# Fitting an antibody Fv to a DUF937 domain-containing protein

The site on this DUF937 domain-containing protein from Litoribacter ruber posed a problem of mixed chemistry. Its helices and loops set hydrophobic side chains beside acidic ones, among glycines that offered little but backbone. A binder had to cover the greasy surface without stranding the polar groups. Every structure and binding outcome here was computed, not measured.

Target sequence: MIYKLIQQVSPELLGKFTSQFGLNADQAGKAVETTKESLQGSVVSEFTKGNVDGLLSVLNKGSGAAGNTVFANMANNLTGDYVKKLGLPDGIAEQMTGFALPFILNKFTGQTGGKVDKADLTKLLGGAAMGSVKDKVGGFLKGFGK

Starting Fv: VH: QVQLQQPGTDLVKPGASVKLSCKASGYTFTNNFMHWVKQRPGQGLEWIGNINPYTDAANQNEKFKNKATLTVDKSSSTAYMHLSSLTSEDSAVYYCAIYRRKNAYWGQGTTLTVSS VL: DIVMTQSQKFMSTSVGDRVSVTCKASQNIFSRVAWYQQKPGQSPKALIYSNSNRASGVPDRFTGSGSGTDFTLTISDVQSEDLTEYFCEQVLNLPFTFGGGTKLEIK

The two are predicted to dock like this:
């Protein structure tokens, strides 16, 4: 679900990365892919760590959860991934994260009405696995191991 | 410590051009957008534009597209704003600013006076 | 352009009071709002980023709140040095835009 949402808003993200943040088309494309991978990985990681309440708060409040530890972890991971995978300077990566994370989370809350519970979260994570390779479904549902 | 150093004042005649400077220190210059802001007395703050010194890409408020040109000199860690065809409407304080690590850092501002 | 409106230009208060400065955006800005303090003759100083996070070194008496289009800067236990001007800024879409400002004055 979150991967599919990011794919749906990819043209809008791509446009922002080029127009507002000064990336060329190749860098912006890689930034969109990095965003997908980083946010999906962070959701899996926080769920696996047992931070379910914090994760639900982020998914239901979007940018309103900006003081939340899970939100901070997702932001730090995304910034780090922009630096590592794209070679971007830390201050540029921080500003890109400051746009991208609240933008995506608020699009997600707009689609869900901010009413995701634990059962919905399990389906969300299971749905992401079904959108890829069958042999990952068991690992994904058991804590996102391969 | 992050510092943005700007000249305190500049006095110019109508019709002239001026190049305002902002020298950065205390961080790696190419790591952050440099923003420029205009403040006229009693008129609040107006964002003029920014420049990404890593890519050299600049963004400008449409109001300033034919007035202001933003550039950087990476070798001196200095951002520049060129203002052309000056009128009394351009008399203001001009700030440079960056957003870095959960804070904002502003220069002290250059007071530009356009007068005959 | 996103318009940021601070409907009160002036507010009277006293030291020790609790005061709230409001800011309304012309559209949802996803909590991408910052608050600044500006004393006469000085450059702006950041107080709040991302709606509710205090900038480094800002006293606890400053808090930001709100969502969507409606945002508030609250100053609890007002000090004499707080009797100055406050601006909001949206940092979602270019051009970034500021509110018109609210000046806190001694009652």
């Amino acid at each position: 679900m979150i991967y599919k949402l990011i794919q749906q808003v990819s043209p809008e993200l791509l446009g922002k990365f080029t127009s507002q943040f000064g990336l060329n088309a190749d860098q912006a494309g890689k930034a969109v892919e990095t965003t997908k991978e980083s946010l999906q990985g962070s959701v899996v990681s926080e769920f696996t760590k047992g931070n379910v309440d914090g994760l639900l708060s982020v998914l239901n409040k979007g940018s309103g959860a900006a003081g939340n530890t899970v939100f901070a972890n997702m932001a730090n991971n995304l910034t780090g991934d922009y630096v590592k995978k794209l070679g971007l300077p830390d201050g540029i990566a921080e500003q890109m994260t400051g746009f991208a994370l609240p933008f995506i989370l608020n699009k997600f809350t707009g689609q869900t009405g901010g009413k995701v519970d634990k059962a919905d979260l399990t389906k969300l994570l299971g749905g992401a696995a079904m959108g890829s390779v069958k042999d990952k479904v068991g690992g994904f549902l058991k804590g996102f191991g391969k | 410590q992050v510092q943005l150093q700007q000249p305190g004042t500049d006095l110019v005649k109508p019709g002239a051009s001026v190049k305002l400077s902002c020298k950065a220190s205390g961080y790696t210059f190419t790591n952050n957008f440099m923003h420029w802001v205009k403040q006229r007395p009693g008129q609040g703050l107006e964002w003029i534009g920014n420049i990404n010194p890593y890519t050299d890409a600049a963004n400008q408020n449409e109001k300033f597209k034919n007035k202001a040109t933003l550039t950087v000199d990476k070798s001196s860690s200095t951002a520049y704003m060129h203002l052309s065809s000056l009128t009394s409407e351009d008399s203001a304080v001009y700030y440079c600013a960056i957003y870095r690590r959960k804070n904002a850092y502003w220069g002290q501002g250059t007071t530009l006076t356009v007068s005959s | 352009d996103i318009v940021m409106t601070q409907s009160q230009k002036f507010m009277s208060t006293s030291v020790g009071d609790r005061v709230s400065v409001t800011c309304k955006a012309s559209q949802n800005i996803f909590s991408r709002v910052a608050w600044y303090q500006q004393k006469p003759g000085q450059s702006p100083k950041a107080l709040i980023y991302s709606n509710s996070n205090r900038a480094s070194g800002v006293p606890d008496r400053f808090t930001g709140s709100g969502s969507g289009t409606d945002f508030t800067l609250t100053i609890s236990d007002v000090q004499s040095e707080d009797l100055t001007e406050y601006f909001c800024e949206q940092v979602l879409n270019l051009p970034f835009t500021f509110g018109g400002g609210t000046k806190l004055e001694i009652k």

Numbering runs sequentially along each chain. HC and LC mark the antibody's heavy and light chains, and residues without a prefix belong to the target. Each mutant was built on the working design, the best so far, and compared with it.

## HC T55N and LC I29D

HC Thr55 hydrogen-bonded to the Gly22 backbone, while LC Ile29 had no steady contact. As I read the prediction, the pair was a gain for binding, and it became the working design.

HC Asn55 bonded to the backbones of both Phe21 and Gly22 and rested against Gly22, whereas LC Asp29 only grazed Asn106. The longer amide plausibly suited this exposed backbone, although neither change was tested alone and some contacts elsewhere were lost.

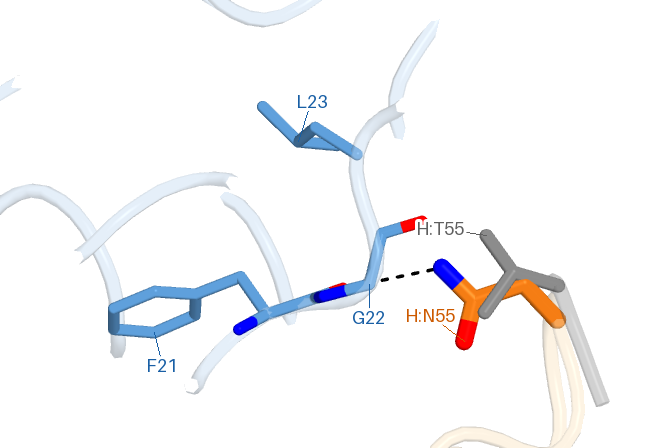
HC T55N beside Phe21, Gly22 and Leu23, with the old side chain gray, the new one orange and target residues blue. Here and below, any dashes link polar atoms that lie close in one sampled model; only those that persist from model to model count as bonds in the text.

## HC Y99R and HC R101Y

HC Tyr99 brushed Gln95, and HC Arg101 formed a salt bridge with Asp90 and bonded to Glu94 through its own backbone. The predicted effect on binding was strongly unfavorable.

The mutant could not be placed reliably on the target. Tyrosine cannot replace a salt bridge, and moving the charge two positions along presumably did not compensate.

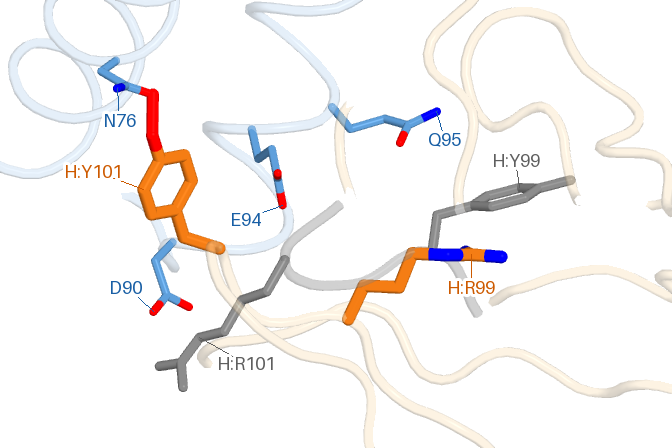
HC Y99R and HC R101Y with Asn76, Asp90, Glu94 and Gln95.

## HC F33L and HC H35F

HC Phe33 lay against Phe21, Ile92 and Gln95, which HC His35 also skimmed. Should these changes be made, the model indicated, recognition would deteriorate sharply.

HC Leu33 kept Phe21 and Ile92 but missed Gln95, and HC Phe35 still only skimmed it. HC Asn55 also lost its Phe21 bond. The smaller leucine may have underfilled the patch, while phenylalanine offered the glutamine no polar partner.

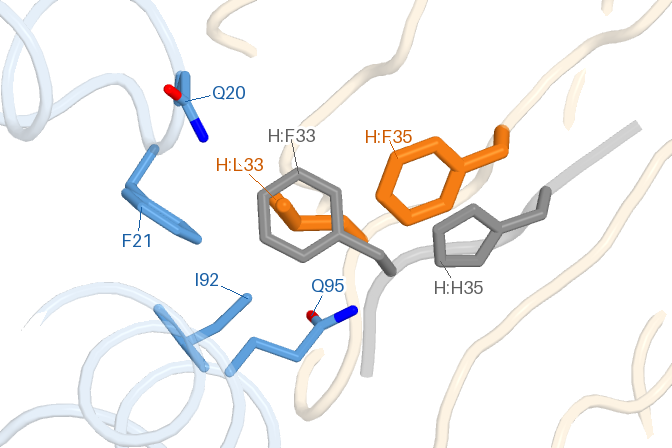
HC F33L and HC H35F with Gln20, Phe21, Ile92 and Gln95.

## HC N31F and HC N55K

HC Asn31 touched Pro89, hydrogen-bonded to Asp90 and paired backbones with Gly91 and Ile92. HC Asn55 held the Phe21 and Gly22 backbone. This mutant was predicted to be a far worse binder than the working design.

No dependable pose emerged. Both small amides had occupied close polar sites, where a bulky ring or a long cation probably fitted poorly.

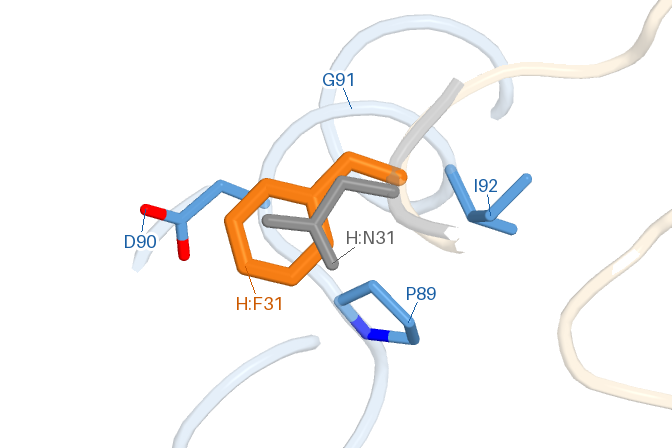
HC N31F with Pro89, Asp90, Gly91 and Ile92.

## HC Y54L and LC S52D

HC Tyr54 covered Leu88 and Pro89, and LC Ser52 bonded to the Gly67 backbone. With both changes applied, predicted binding was greatly reduced.

The pose was too uncertain to read. Losing a broad ring could have hurt, as could placing a carboxylate near a backbone carbonyl.

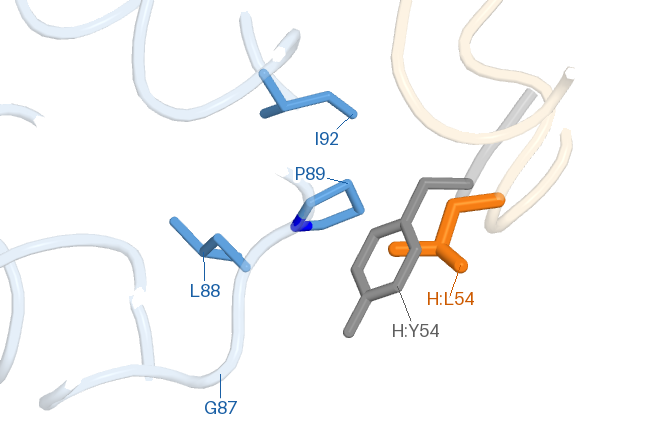
HC Y54L with Gly87, Leu88, Pro89 and Ile92.

## HC N32I and HC Y54F

HC Asn32 sat at the fringe of Gly91 and Ile92, while HC Tyr54 lay on Leu88 and Pro89. I read the computed result as a large loss for binding.

HC Ile32 settled against Gly91, but HC Phe54 kept only Pro89, and HC Asn55 lost its Phe21 bond. The more hydrophobic pair may have unsettled the neighboring polar contacts.

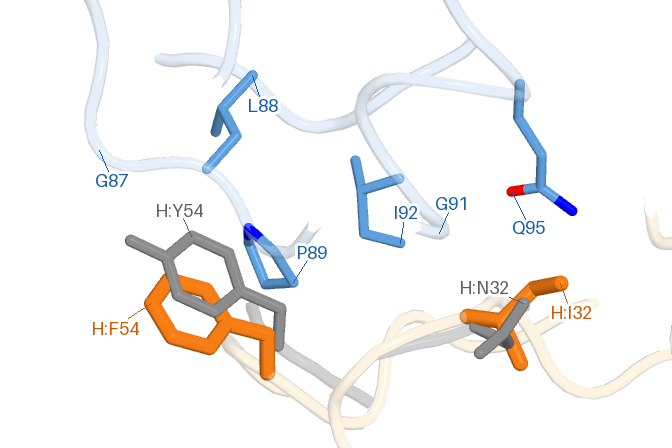
HC N32I and HC Y54F with Leu88, Pro89, Gly91 and Ile92.

## HC R100N and LC N51F

HC Arg100 was salt-bridged to Asp90, and LC Asn51 hardly reached Ser63. The modelled effect on binding was unfavorable.

The pose shifted, with LC Phe51 meeting Phe71, Ala72 and Ala75, and LC Arg32 pairing with Glu94. HC Asn100 only grazed Glu94, and HC Asn31 lost its Asp90 bond. The new contacts apparently did not repay the weakened hold on Asp90.

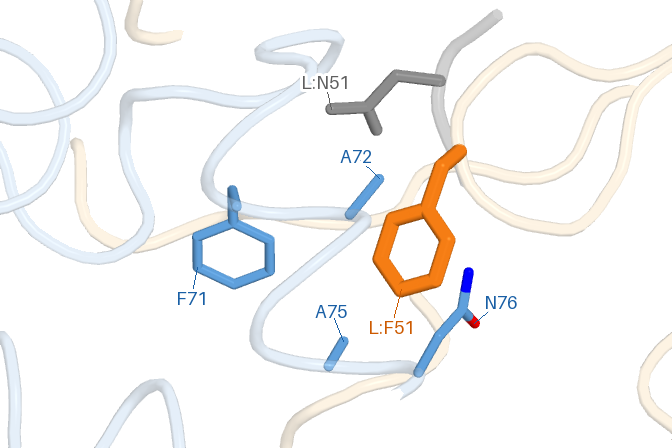
LC N51F with Phe71, Ala72, Ala75 and Asn76, the old binder overlaid on the new pose.

## HC Y54H and LC L92S

HC Tyr54 rested on Leu88 and Pro89, and LC Leu92 on Phe99. Were these changes made, recognition would be expected to deteriorate.

HC His54 retained only Pro89. LC Ser92 left Phe99, and its backbone bonded to Lys16. HC Asn52 and HC Asn55 both let go of Phe21. Smaller, more polar residues probably covered the two hydrophobic patches less well.

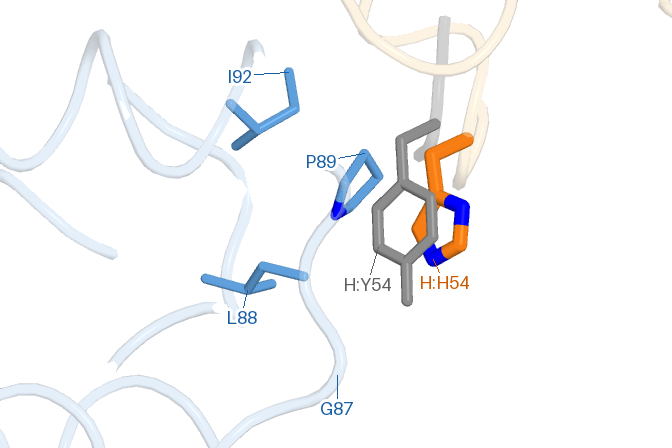
HC Y54H with Gly87, Leu88, Pro89 and Ile92.

## HC Y54W and LC N53V

HC Tyr54 spanned Leu88 and Pro89, while LC Asn53 bonded to the Ala66 backbone. This mutant was a better predicted binder than the working design and replaced it.

HC Trp54 kept both partners, and LC Val53 gave up the bond for slight contact with Ala66 and Gly67. The contacts alone did not explain the gain. A broader ring may have covered the patch better, consistent with the smaller replacements, though each of those also had a companion change.

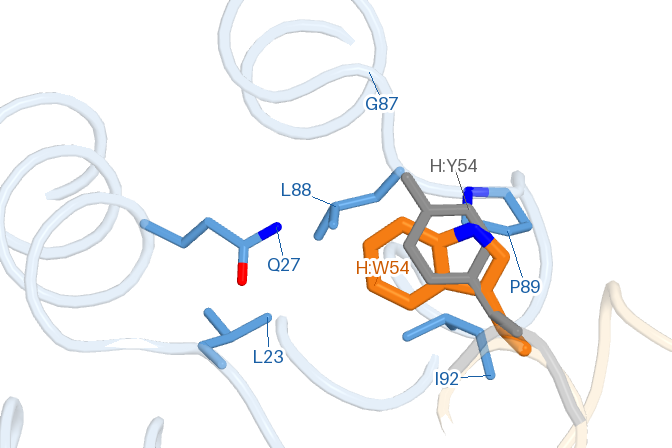
HC Y54W with Leu23, Gln27, Leu88, Pro89 and Ile92.

## HC N31D and LC L94G

HC Asn31 engaged the stretch from Pro89 to Ile92, and LC Leu94 leaned on Gln20. With this pair applied, binding was predicted to be reduced.

HC Asp31 kept the backbone pairing but lost Pro89 and Asp90, plausibly through repulsion between the acids. LC Gly94 traded packing for a backbone bond to Gln20, and both HC bonds to Phe21 disappeared.

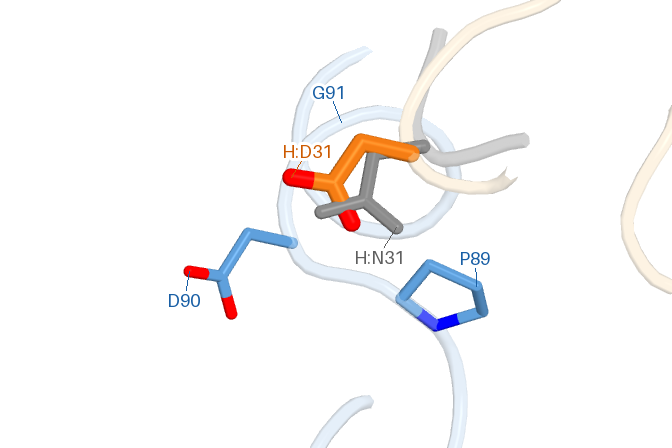
HC N31D with Pro89, Asp90 and Gly91.

## LC F30R and LC R32V

LC Phe30 lay against Asn106, with backbone bonds to it and Ser63, while LC Arg32 rested on Gly98. To my eye, the prediction showed a gain for binding, and both changes joined the working design.

LC Arg30 made only glancing contact, but LC Val32 nestled against Ala66 and Pro102. LC Ser50 met Ala66, LC Ser67 met Gly64, and HC Lys102 bonded to Asn76. The compact valine may have let the chains approach more closely, though its share was not isolated.

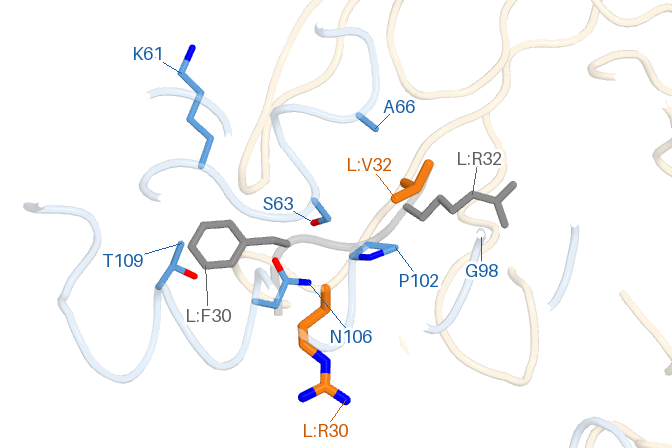
LC F30R and LC R32V with Ser63, Ala66, Gly98, Pro102 and Asn106.

## LC R30Y and LC L94D

LC Arg30 brushed Ser63 and Asn106, and LC Leu94 lay against Gln20. The computed effect on binding was unfavorable.

LC Tyr30 pressed against Asn106 and LC Asp94 still touched Gln20, but both HC bonds to Phe21 vanished. The same loss had accompanied LC L94G, suggesting that the leucine helped seat the neighboring HC loop.

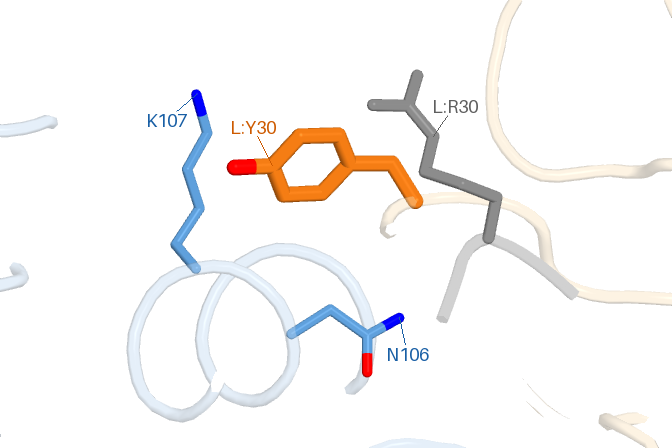
LC R30Y with Asn106 and Lys107.

## LC R30F and LC L92F

LC Arg30 skimmed Ser63 and Asn106, while LC Leu92 now touched Phe99 and Pro102. Should both become phenylalanine, the model suggested, recognition would deteriorate.

LC Phe30 met Asn106 and Lys107, and LC Phe92 exchanged Pro102 for Phe103. The bonds from HC Lys102 to Asn76 and LC Asn51 to Ser63 were lost. The rings may have disturbed the close fit, so leucine seemed a better size than either serine or phenylalanine.

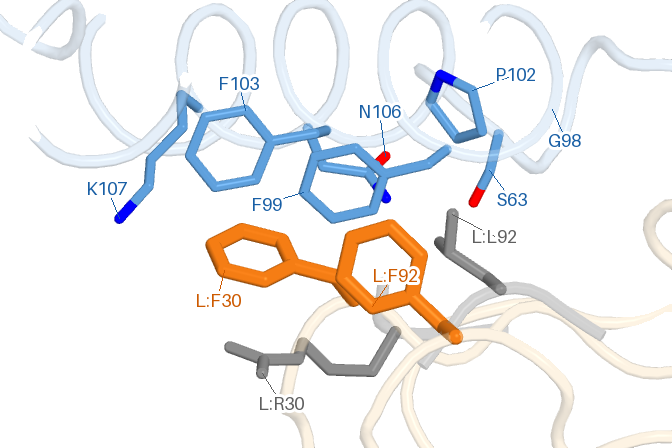
LC R30F and LC L92F with Phe99, Pro102, Phe103, Asn106 and Lys107.

## HC R100D and HC K102N

HC Arg100 paired with Asp90, and HC Lys102 bonded to Asn76 and, through its backbone, Glu94. This mutant was modelled as a far worse binder than the working design.

HC Asp100 scarcely reached Glu94, and HC Asn102 had no steady partner. HC Arg101 gained a bond to Asn76 but lost its own Asp90 salt bridge. Removing two cations and adding an acid probably turned attraction toward repulsion.

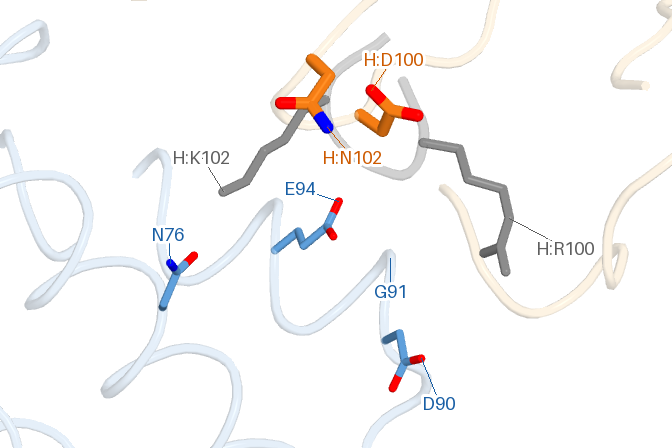
HC R100D and HC K102N with Asn76, Asp90, Gly91 and Glu94.

## The resulting design

The best design carried HC Y54W and T55N with LC I29D, F30R, R32V and N53V. Its interface was confidently modelled, and its predicted binding was far better than the starting Fv's.

Final Fv: VH: QVQLQQPGTDLVKPGASVKLSCKASGYTFTNNFMHWVKQRPGQGLEWIGNINPWNDAANQNEKFKNKATLTVDKSSSTAYMHLSSLTSEDSAVYYCAIYRRKNAYWGQGTTLTVSS VL: DIVMTQSQKFMSTSVGDRVSVTCKASQNDRSVVAWYQQKPGQSPKALIYSNSVRASGVPDRFTGSGSGTDFTLTISDVQSEDLTEYFCEQVLNLPFTFGGGTKLEIK

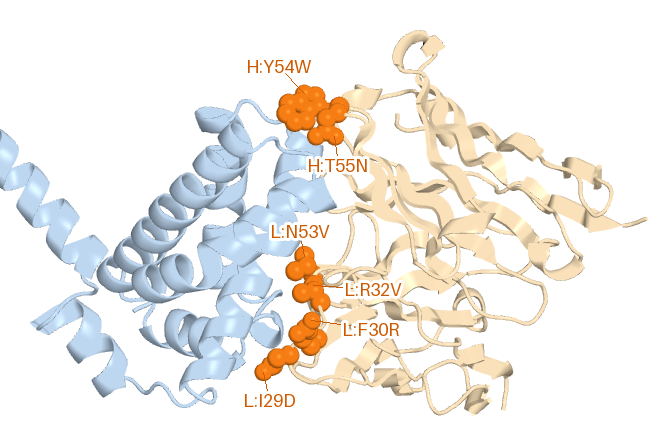
The final complex, with the target pale blue, the binder pale orange and changed side chains as orange spheres.

## What the target wanted

Because changes came in pairs, each single-position preference remained an inference. The predictions favored a basic CDR-H3, with HC Arg100 and HC Arg101 on Asp90 and HC Lys102 by Asn76 and Glu94. They favored neutral amides at HC 31, along the Pro89 to Ile92 stretch, and at HC 52 and HC 55, on the Phe21 and Gly22 backbone.

The hydrophobic patches suited HC Phe33 over Phe21 and Ile92, and a broad ring, HC Trp54, over Leu88 and Pro89. The LC fared best with aliphatic side chains: LC Val32 at Ala66 and Pro102, LC Leu92 at Phe99 and Pro102, and LC Leu94 at Gln20.

The predictions argued against acids facing Asp90, lost CDR-H3 charge, smaller residues at HC 33 or HC 54, and added rings at LC 30 or LC 92. New contacts did not rescue any mutant that loosened the hold on Asp90 or the Phe21 backbone.